User: The target is a DUF3892 domain-containing protein from unclassified Chloroflexota.

Target sequence: MKKNKFDGVLEAVRVDQNDQLLLAKIYEKRGVVWSDHFLVNREDFIQRIKNGNVFVVGTRQYKLGSSFETSDSVQLSLNNEQAYIRLDQENSPSDNLKNLPRF

Starting nanobody, numbered sequentially like the target: EVQLVESGGGLVQAGGSLGLSCSASGLDLFGYVSGWYRQAPGKQREFVARIFQNGVAIYADTVKGRFTISRDNAKNTVYLQMNSLKPEDTAVYYCSSKNVGDSSYWGQGTLVTVSS

Co-folded model of the target and the binder:
Amino acid sequence: MKKNKFDGVLEAVRVDQNDQLLLAKIYEKRGVVWSDHFLVNREDFIQRIKNGNVFVVGTRQYKLGSSFETSDSVQLSLNNEQAYIRLDQENSPSDNLKNLPRF
Amino acid sequence: EVQLVESGGGLVQAGGSLGLSCSASGLDLFGYVSGWYRQAPGKQREFVARIFQNGVAIYADTVKGRFTISRDNAKNTVYLQMNSLKPEDTAVYYCSSKNVGDSSYWGQGTLVTVSS
């Protein structure tokens, strides 16, 4: 039984000198439609995940409207009460953003 | 065919405890992000807890400190231990699982009723 695939899409990131996320370019589902992309800072993005929103990495498919081509699930690691954004399964004290586009 | 089956719901008095289980067939939960949601009558479904593939758990603010999500890979089962239950925890509880690039799967729900 398949229902909601994801609540948000992480399309690109701005990172600091240590490749840690500063800004996330995302789409979010708003009822039955998707928002246009917008930017959120690190704290806001982590809080959206902590609020239970499922985020995946992806890009918008213009020809199919609100369709996305998606890949990795966005997960959190927790170390010393600090959350980190990871696209892998490790619980390490740093972000792992793989080859997500940088802007 | 993938199936998620919730169990363990029932009637419990306020302040009590209840453990929910979500058994999976047709998939291996180890590779999945799993979670619990609940829906009270007349309300929208709300997030309760999620356990990521790396074992990290997150919780809705309303249940932090009272609920614990866990996973037993050998039994292919996700659990939700609910302590210090309140009447406002009354809802149908659904489990959900998702892998990378795939659809989310949902169970049929199990009813939890918390009486005063």

Expert: All structures and binding effects here are inferred by computation, not observed.

User: Binder Val100 in CDR3 rests against target Ser71, Asp72 and Ser73, and Gly101 grazes Ser71. What happens with Val100 to Ile plus Gly101 to Tyr?

Expert: The pair is predicted to diminish binding, so the starting design remains the incumbent. No reliable pose emerges. Added bulk or lost glycine flexibility may disturb the loop, but neither substitution can be singled out.

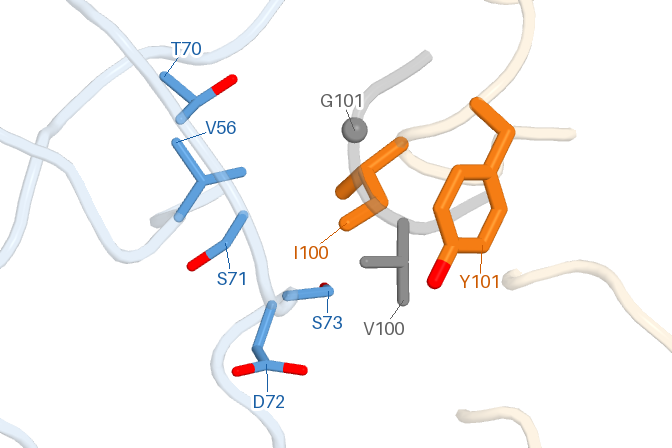
Val100 to Ile and Gly101 to Tyr near target Ser71, Asp72 and Ser73, with old side chains gray, new ones orange and target residues blue. In every panel, a dashed line is a polar contact in that particular model; a bond that most other predictions lack is treated as absent in the text.

User: In CDR2, binder Phe52 lies against target Gln75 and Leu76. What about Phe52 to Asp?

Expert: That is predicted to diminish binding greatly, and the binder's placement becomes uncertain. A small, charged carboxylate is probably a poor replacement for a broad nonpolar ring here. The incumbent stays.

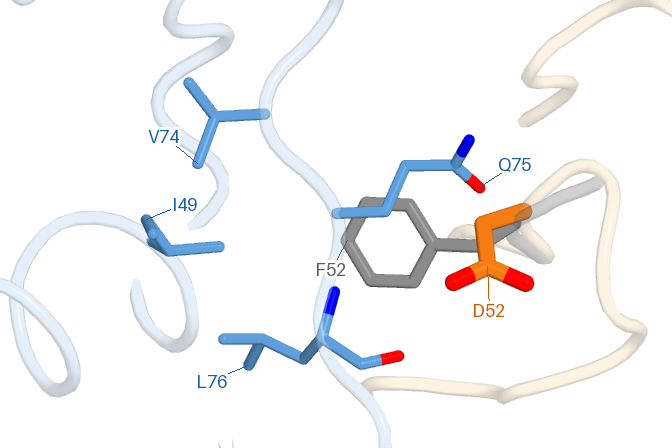
Phe52 to Asp, overlaid on the earlier pose, near target Gln75 and Leu76.

User: Binder Tyr59 in CDR2 brushes target Lys50, and Tyr105 in CDR3 brushes Met1 and Lys2. How do Tyr59 to Arg and Tyr105 to Leu fare together?

Expert: Predicted binding is essentially unchanged, and neither is kept. The new residues make no lasting target contact, which suggests both positions are peripheral.

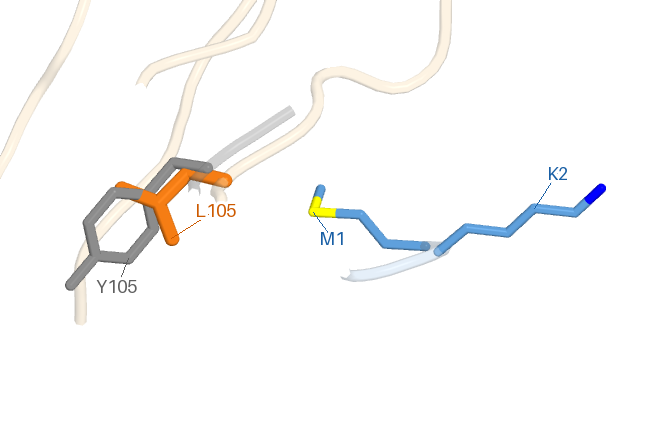
Tyr105 to Leu near target Met1 and Lys2.

User: Binder Lys98 in CDR3 leans on target Val54. What does Lys98 to Arg do?

Expert: It is predicted to boost binding greatly, and this candidate becomes the incumbent. Arg98 keeps the Val54 contact and hydrogen-bonds to the backbone of target Lys5, while binder Trp106 loses touch with target Lys3. Arginine's broad guanidinium group probably reaches a backbone partner that lysine misses.

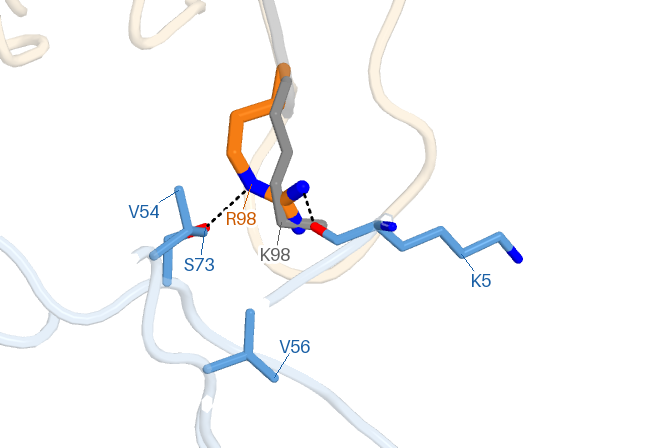
Lys98 to Arg near target Lys5, Val54, Val56 and Ser73.

User: Binder Ile58 in CDR2 sits against target Lys50. And Ile58 to Val?

Expert: On this incumbent, a large drop in binding is predicted, so the substitution is rejected. The complex has no dependable pose, leaving the contacts unable to explain why removing one methyl group costs so much.

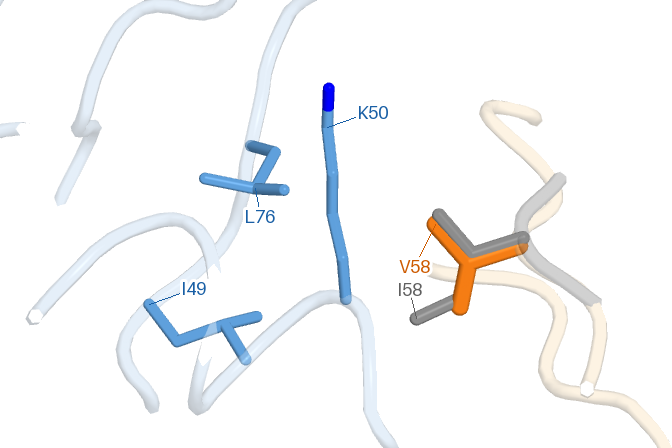
Ile58 to Val near target Ile49, Lys50 and Leu76.

User: Binder Asn54 in CDR2 hydrogen-bonds to the backbone of target Leu76 and Glu90, and touches Glu90 and Asn91. What follows from Asn54 to Leu?

Expert: Leucine is predicted to diminish binding sharply, and the incumbent holds. The pose is no longer well defined. Leucine is similar in size, but its side chain cannot hydrogen-bond, which probably leaves those target backbone groups without a partner.

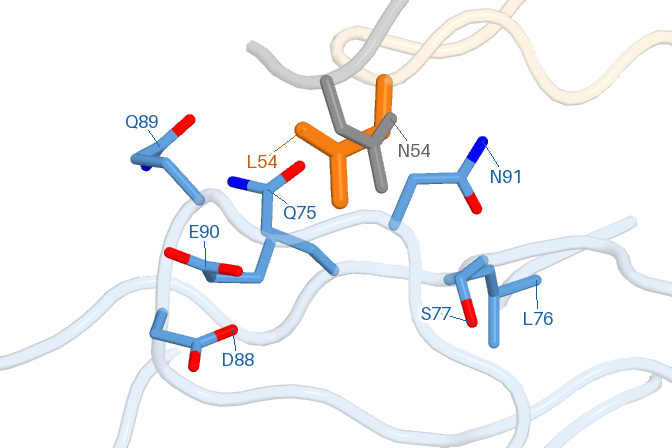
Asn54 to Leu near target Leu76, Glu90 and Asn91.

User: In CDR1, binder Val33 only skims target Gln75. How does Val33 to Phe do?

Expert: This candidate is predicted to boost binding and takes over as the incumbent. Phe33 reaches target Val54, plausibly filling space that valine leaves open. Binder Tyr32 also meets target Ser73, and binder Gln53 trades packing against target Gln75 for a hydrogen bond to Gln89.

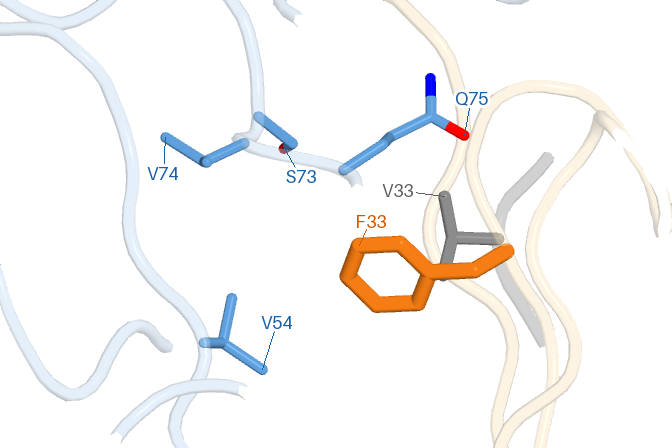
Val33 to Phe near target Val54, Ser73 and Gln75.

User: Binder Ser104 in CDR3 lightly touches target Lys3, Asn4 and Lys5. What about Ser104 to Asp?

Expert: The substitution is predicted to diminish binding and is set aside. Asp104 contacts target Lys3, but binder Tyr32 leaves target Ser73, binder Arg50 loses packing against target Gly52, and the new bond to Gln89 disappears. An acid seems suited to nearby lysines, yet no salt bridge appears, and the contacts give no clear cause.

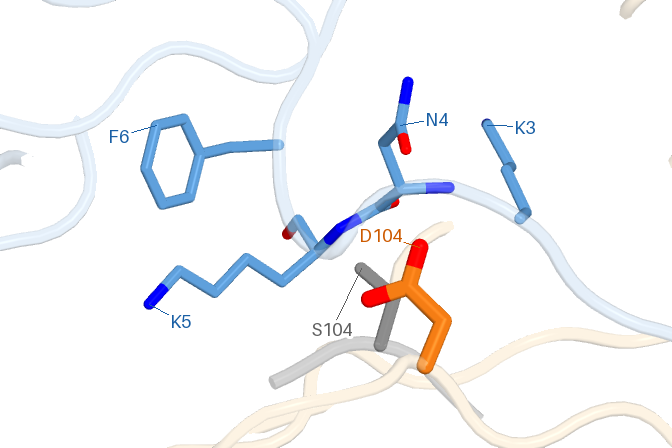
Ser104 to Asp near target Lys3, Asn4 and Lys5, with the old binder overlaid on the new pose.

User: Binder Arg98 touches target Val54 and hydrogen-bonds to Ser73 and the Lys5 backbone, while binder Ser104 skims Lys3 through Lys5. What if Arg98 to Phe accompanies Ser104 to Asp?

Expert: Together they are predicted to boost binding, and both enter the incumbent. Phe98 nestles against target Lys5, Phe6, Val54 and Val56, and Asp104 touches Lys5. Binder Phe33 gains contact with target Ser73 and Gln75, although the losses seen with Asp104 alone recur. Since Asp104 alone is unfavorable, the likely driver is the ring covering a largely hydrophobic patch, though Phe98 is not tested separately.

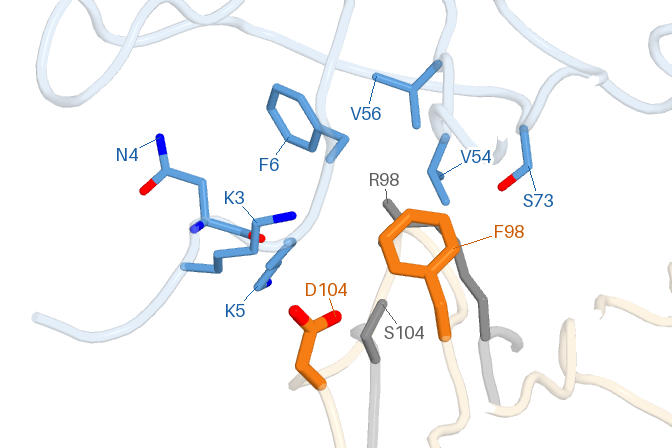
Arg98 to Phe and Ser104 to Asp near target Lys5, Phe6, Val54 and Val56.

User: Binder Phe52 still rests on target Gln75 and Leu76. What does Phe52 to Met give?

Expert: Methionine is predicted to diminish binding substantially, so Phe52 stays. Met52 touches the same target residues, so the contacts alone do not explain the loss. A flexible chain may fill this space less well than a flat, rigid ring.

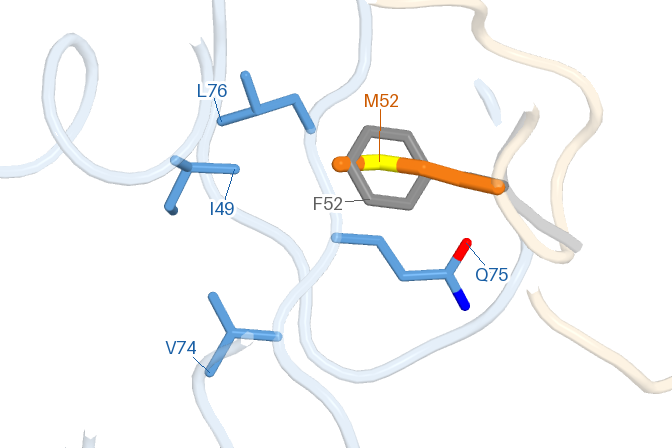
Phe52 to Met near target Ile49, Gln75 and Leu76.

User: Binder Gly31 in CDR1 has no persistent target contact, and Ile58 adjoins target Lys50. How about Gly31 to Lys with Ile58 to Val?

Expert: The predictions show about the same binding, and the incumbent is retained. Lys31 stays clear of the target, Val58 keeps the Lys50 contact, and binder Phe52 picks up target Ile49. Valine's earlier penalty therefore seems to depend on the surrounding sequence.

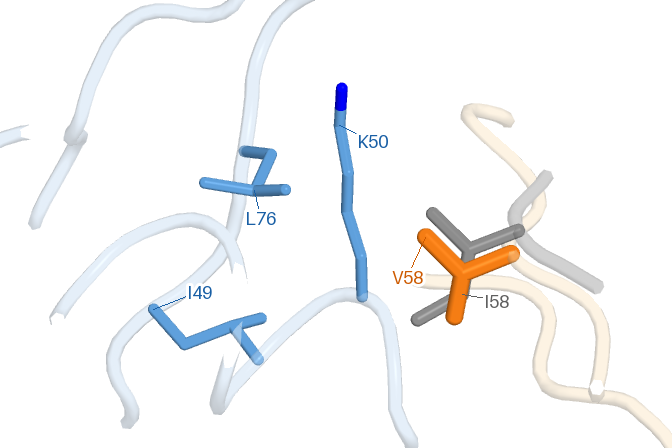
Ile58 to Val near target Ile49, Lys50 and Leu76.

User: Binder Phe33 contacts target Ser73 and Gln75, and Phe98 covers target Lys5, Phe6, Val54 and Val56. What comes of Phe33 to Thr plus Phe98 to Lys?

Expert: This combination is predicted to diminish binding greatly and is discarded. Thr33 has no stable hold on the target, and Lys98 retains only Val54. Losing aromatic surface is the likely cause, although the cost cannot be divided between the positions.

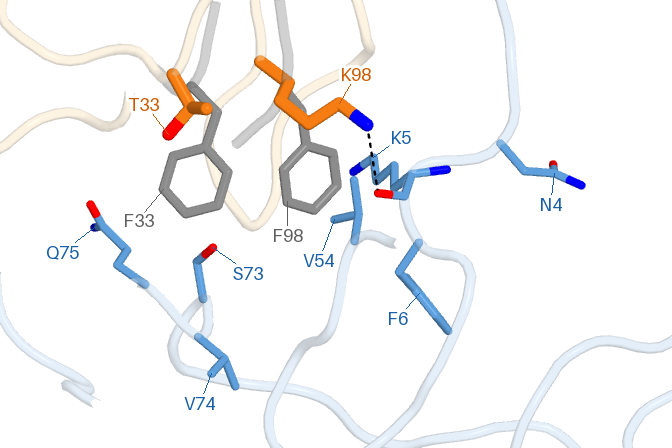
Phe33 to Thr and Phe98 to Lys near target Phe6, Val54, Ser73 and Gln75.

User: And Phe52 to Leu, where the binder's ring meets target Gln75 and Leu76?

Expert: Predicted binding falls steeply, leaving the incumbent in place. Leu52 keeps those neighbors, but binder Val56, Phe98 and Val100 lose contact with target Ser77, Val56 and Ser71, respectively. Taken with aspartate and methionine, this suggests that the ring's shape matters beyond its hydrophobicity.

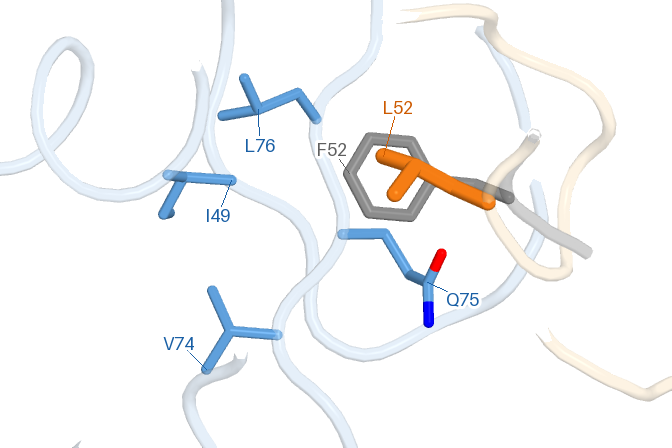
Phe52 to Leu near target Ile49, Gln75 and Leu76.

User: Binder Val56 in CDR2 lies along target Ser77, Leu78 and Asn91. What is the effect of Val56 to Thr?

Expert: It is predicted to leave binding roughly level and is not adopted. Thr56 preserves much of the packing and hydrogen-bonds to target Asn91 and the Leu76 backbone. Those bonds may only repay the cost of stripping water from its hydroxyl.

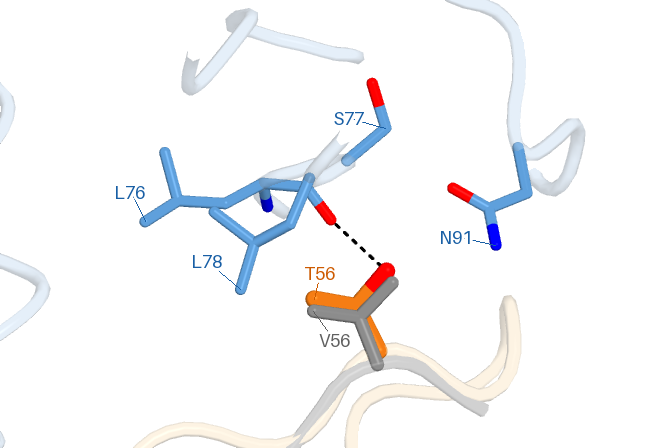
Val56 to Thr near target Leu76, Ser77, Leu78 and Asn91.

User: Binder Asn54 now hydrogen-bonds to target Gln75 through its own backbone, also bonds to the Leu76 and Glu90 backbone, and touches Gln89. What about Asn54 to Lys?

Expert: Lysine is predicted to diminish binding severely, so Asn54 remains. No trustworthy pose is found. Lysine can donate hydrogen bonds, but like leucine it lacks the compact amide that seems to fit between these backbone groups.

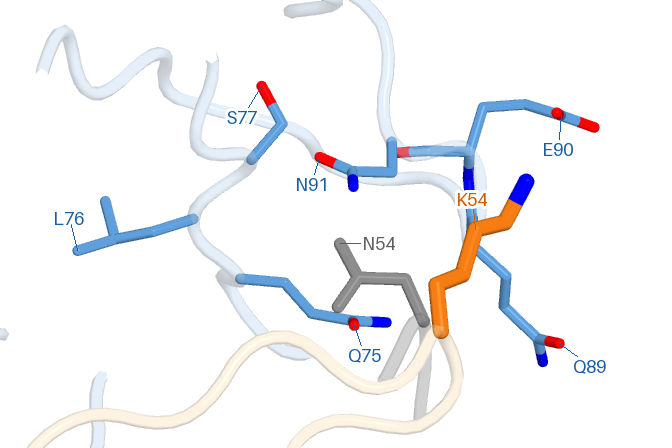
Asn54 to Lys, overlaid on the earlier pose, near target Gln75, Leu76, Gln89 and Glu90.

User: Binder Leu29 in CDR1 makes no consistent target contact, while Ile58 meets target Lys50. How does Leu29 to Val with Ile58 to Val compare?

Expert: Little change in binding is expected, and the incumbent stands. Val29 remains off the interface, and Val58 still reaches Lys50. Binder Phe33 and Phe52 gain contact with target Val74 and Ile49, respectively, without evident benefit. This background again appears to tolerate the shorter residue at 58.

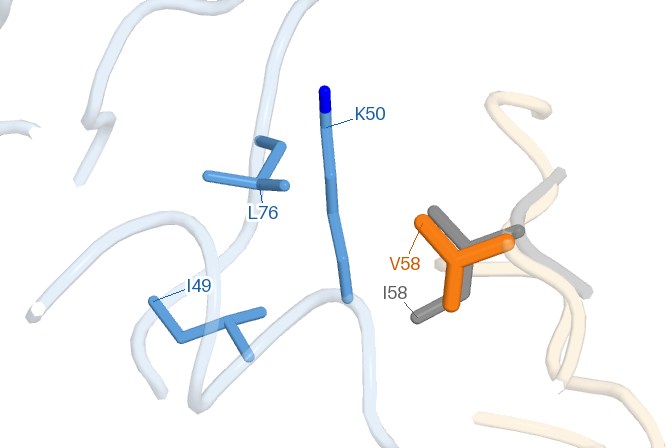
Ile58 to Val beside target Ile49, Lys50 and Leu76.

User: Binder Gln53 in CDR2 hydrogen-bonds to target Gln75 through both backbone and side chain, and touches Gln89. What happens with Gln53 to Thr?

Expert: Binding is predicted to hold about steady, so Gln53 is kept. Thr53 preserves the bonding to Gln75 but gives up Gln89, suggesting that Gln75 is the more important partner.

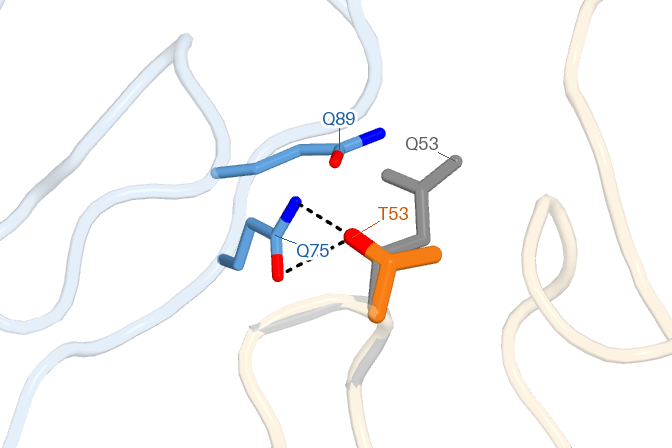
Gln53 to Thr near target Gln75 and Gln89.

User: Binder Arg50 in CDR2 hydrogen-bonds to the backbone of target Gly52. And Arg50 to Gln?

Expert: That is predicted to diminish binding greatly, and the incumbent stays. Gln50 loses the bond and only grazes target Gly52 and Val54. Glutamine is probably too short to replace arginine here.

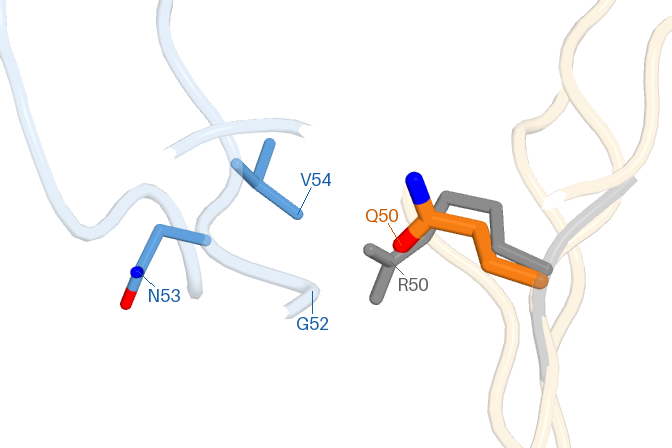
Arg50 to Gln near target Gly52, Asn53 and Val54.

User: Which design is best overall?

Expert: The incumbent carrying Val33 to Phe, Lys98 to Phe (by way of arginine) and Ser104 to Asp. It is predicted to bind far better than the start, with a confidently modelled interface.

Final sequence: EVQLVESGGGLVQAGGSLGLSCSASGLDLFGYFSGWYRQAPGKQREFVARIFQNGVAIYADTVKGRFTISRDNAKNTVYLQMNSLKPEDTAVYYCSSFNVGDSDYWGQGTLVTVSS

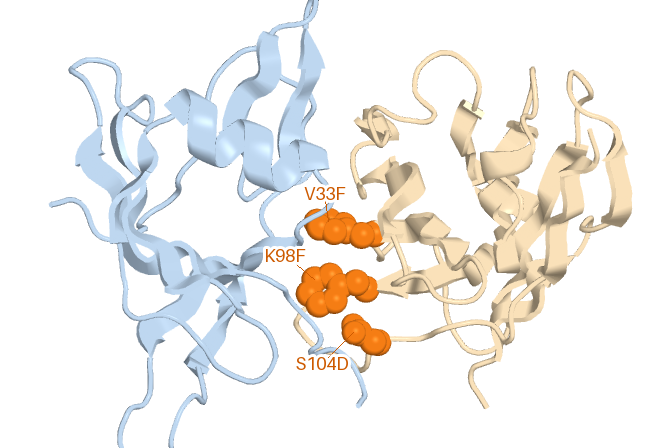
The whole final complex, with the target pale blue, the binder pale orange and side chains that differ from the start as orange spheres.

User: What does this target want from a binder?

Expert: The predictions favor aromatic packing alongside hydrogen bonds to the target's backbone. They favor phenylalanine at binder 52 against target Gln75 and Leu76, at binder 33 beside target Ser73 and Gln75, and probably at binder 98 over target Lys5, Phe6, Val54 and Val56. Arginine at 98 also outperforms lysine. The favored polar anchors are binder Arg50, reaching the backbone of target Gly52, and binder Asn54, bonding to that of target Leu76 and Glu90.

Binder 53 and 56 accept threonine with their main contacts preserved. Isoleucine is the safer choice at 58, since valine is tolerated only in some backgrounds, and Asp104 is supported only alongside Phe98. The predictions argue against aspartate, methionine or leucine at 52, leucine or lysine at 54, glutamine at 50, removing the rings at 33 and 98 together, and enlarging 100 and 101 together.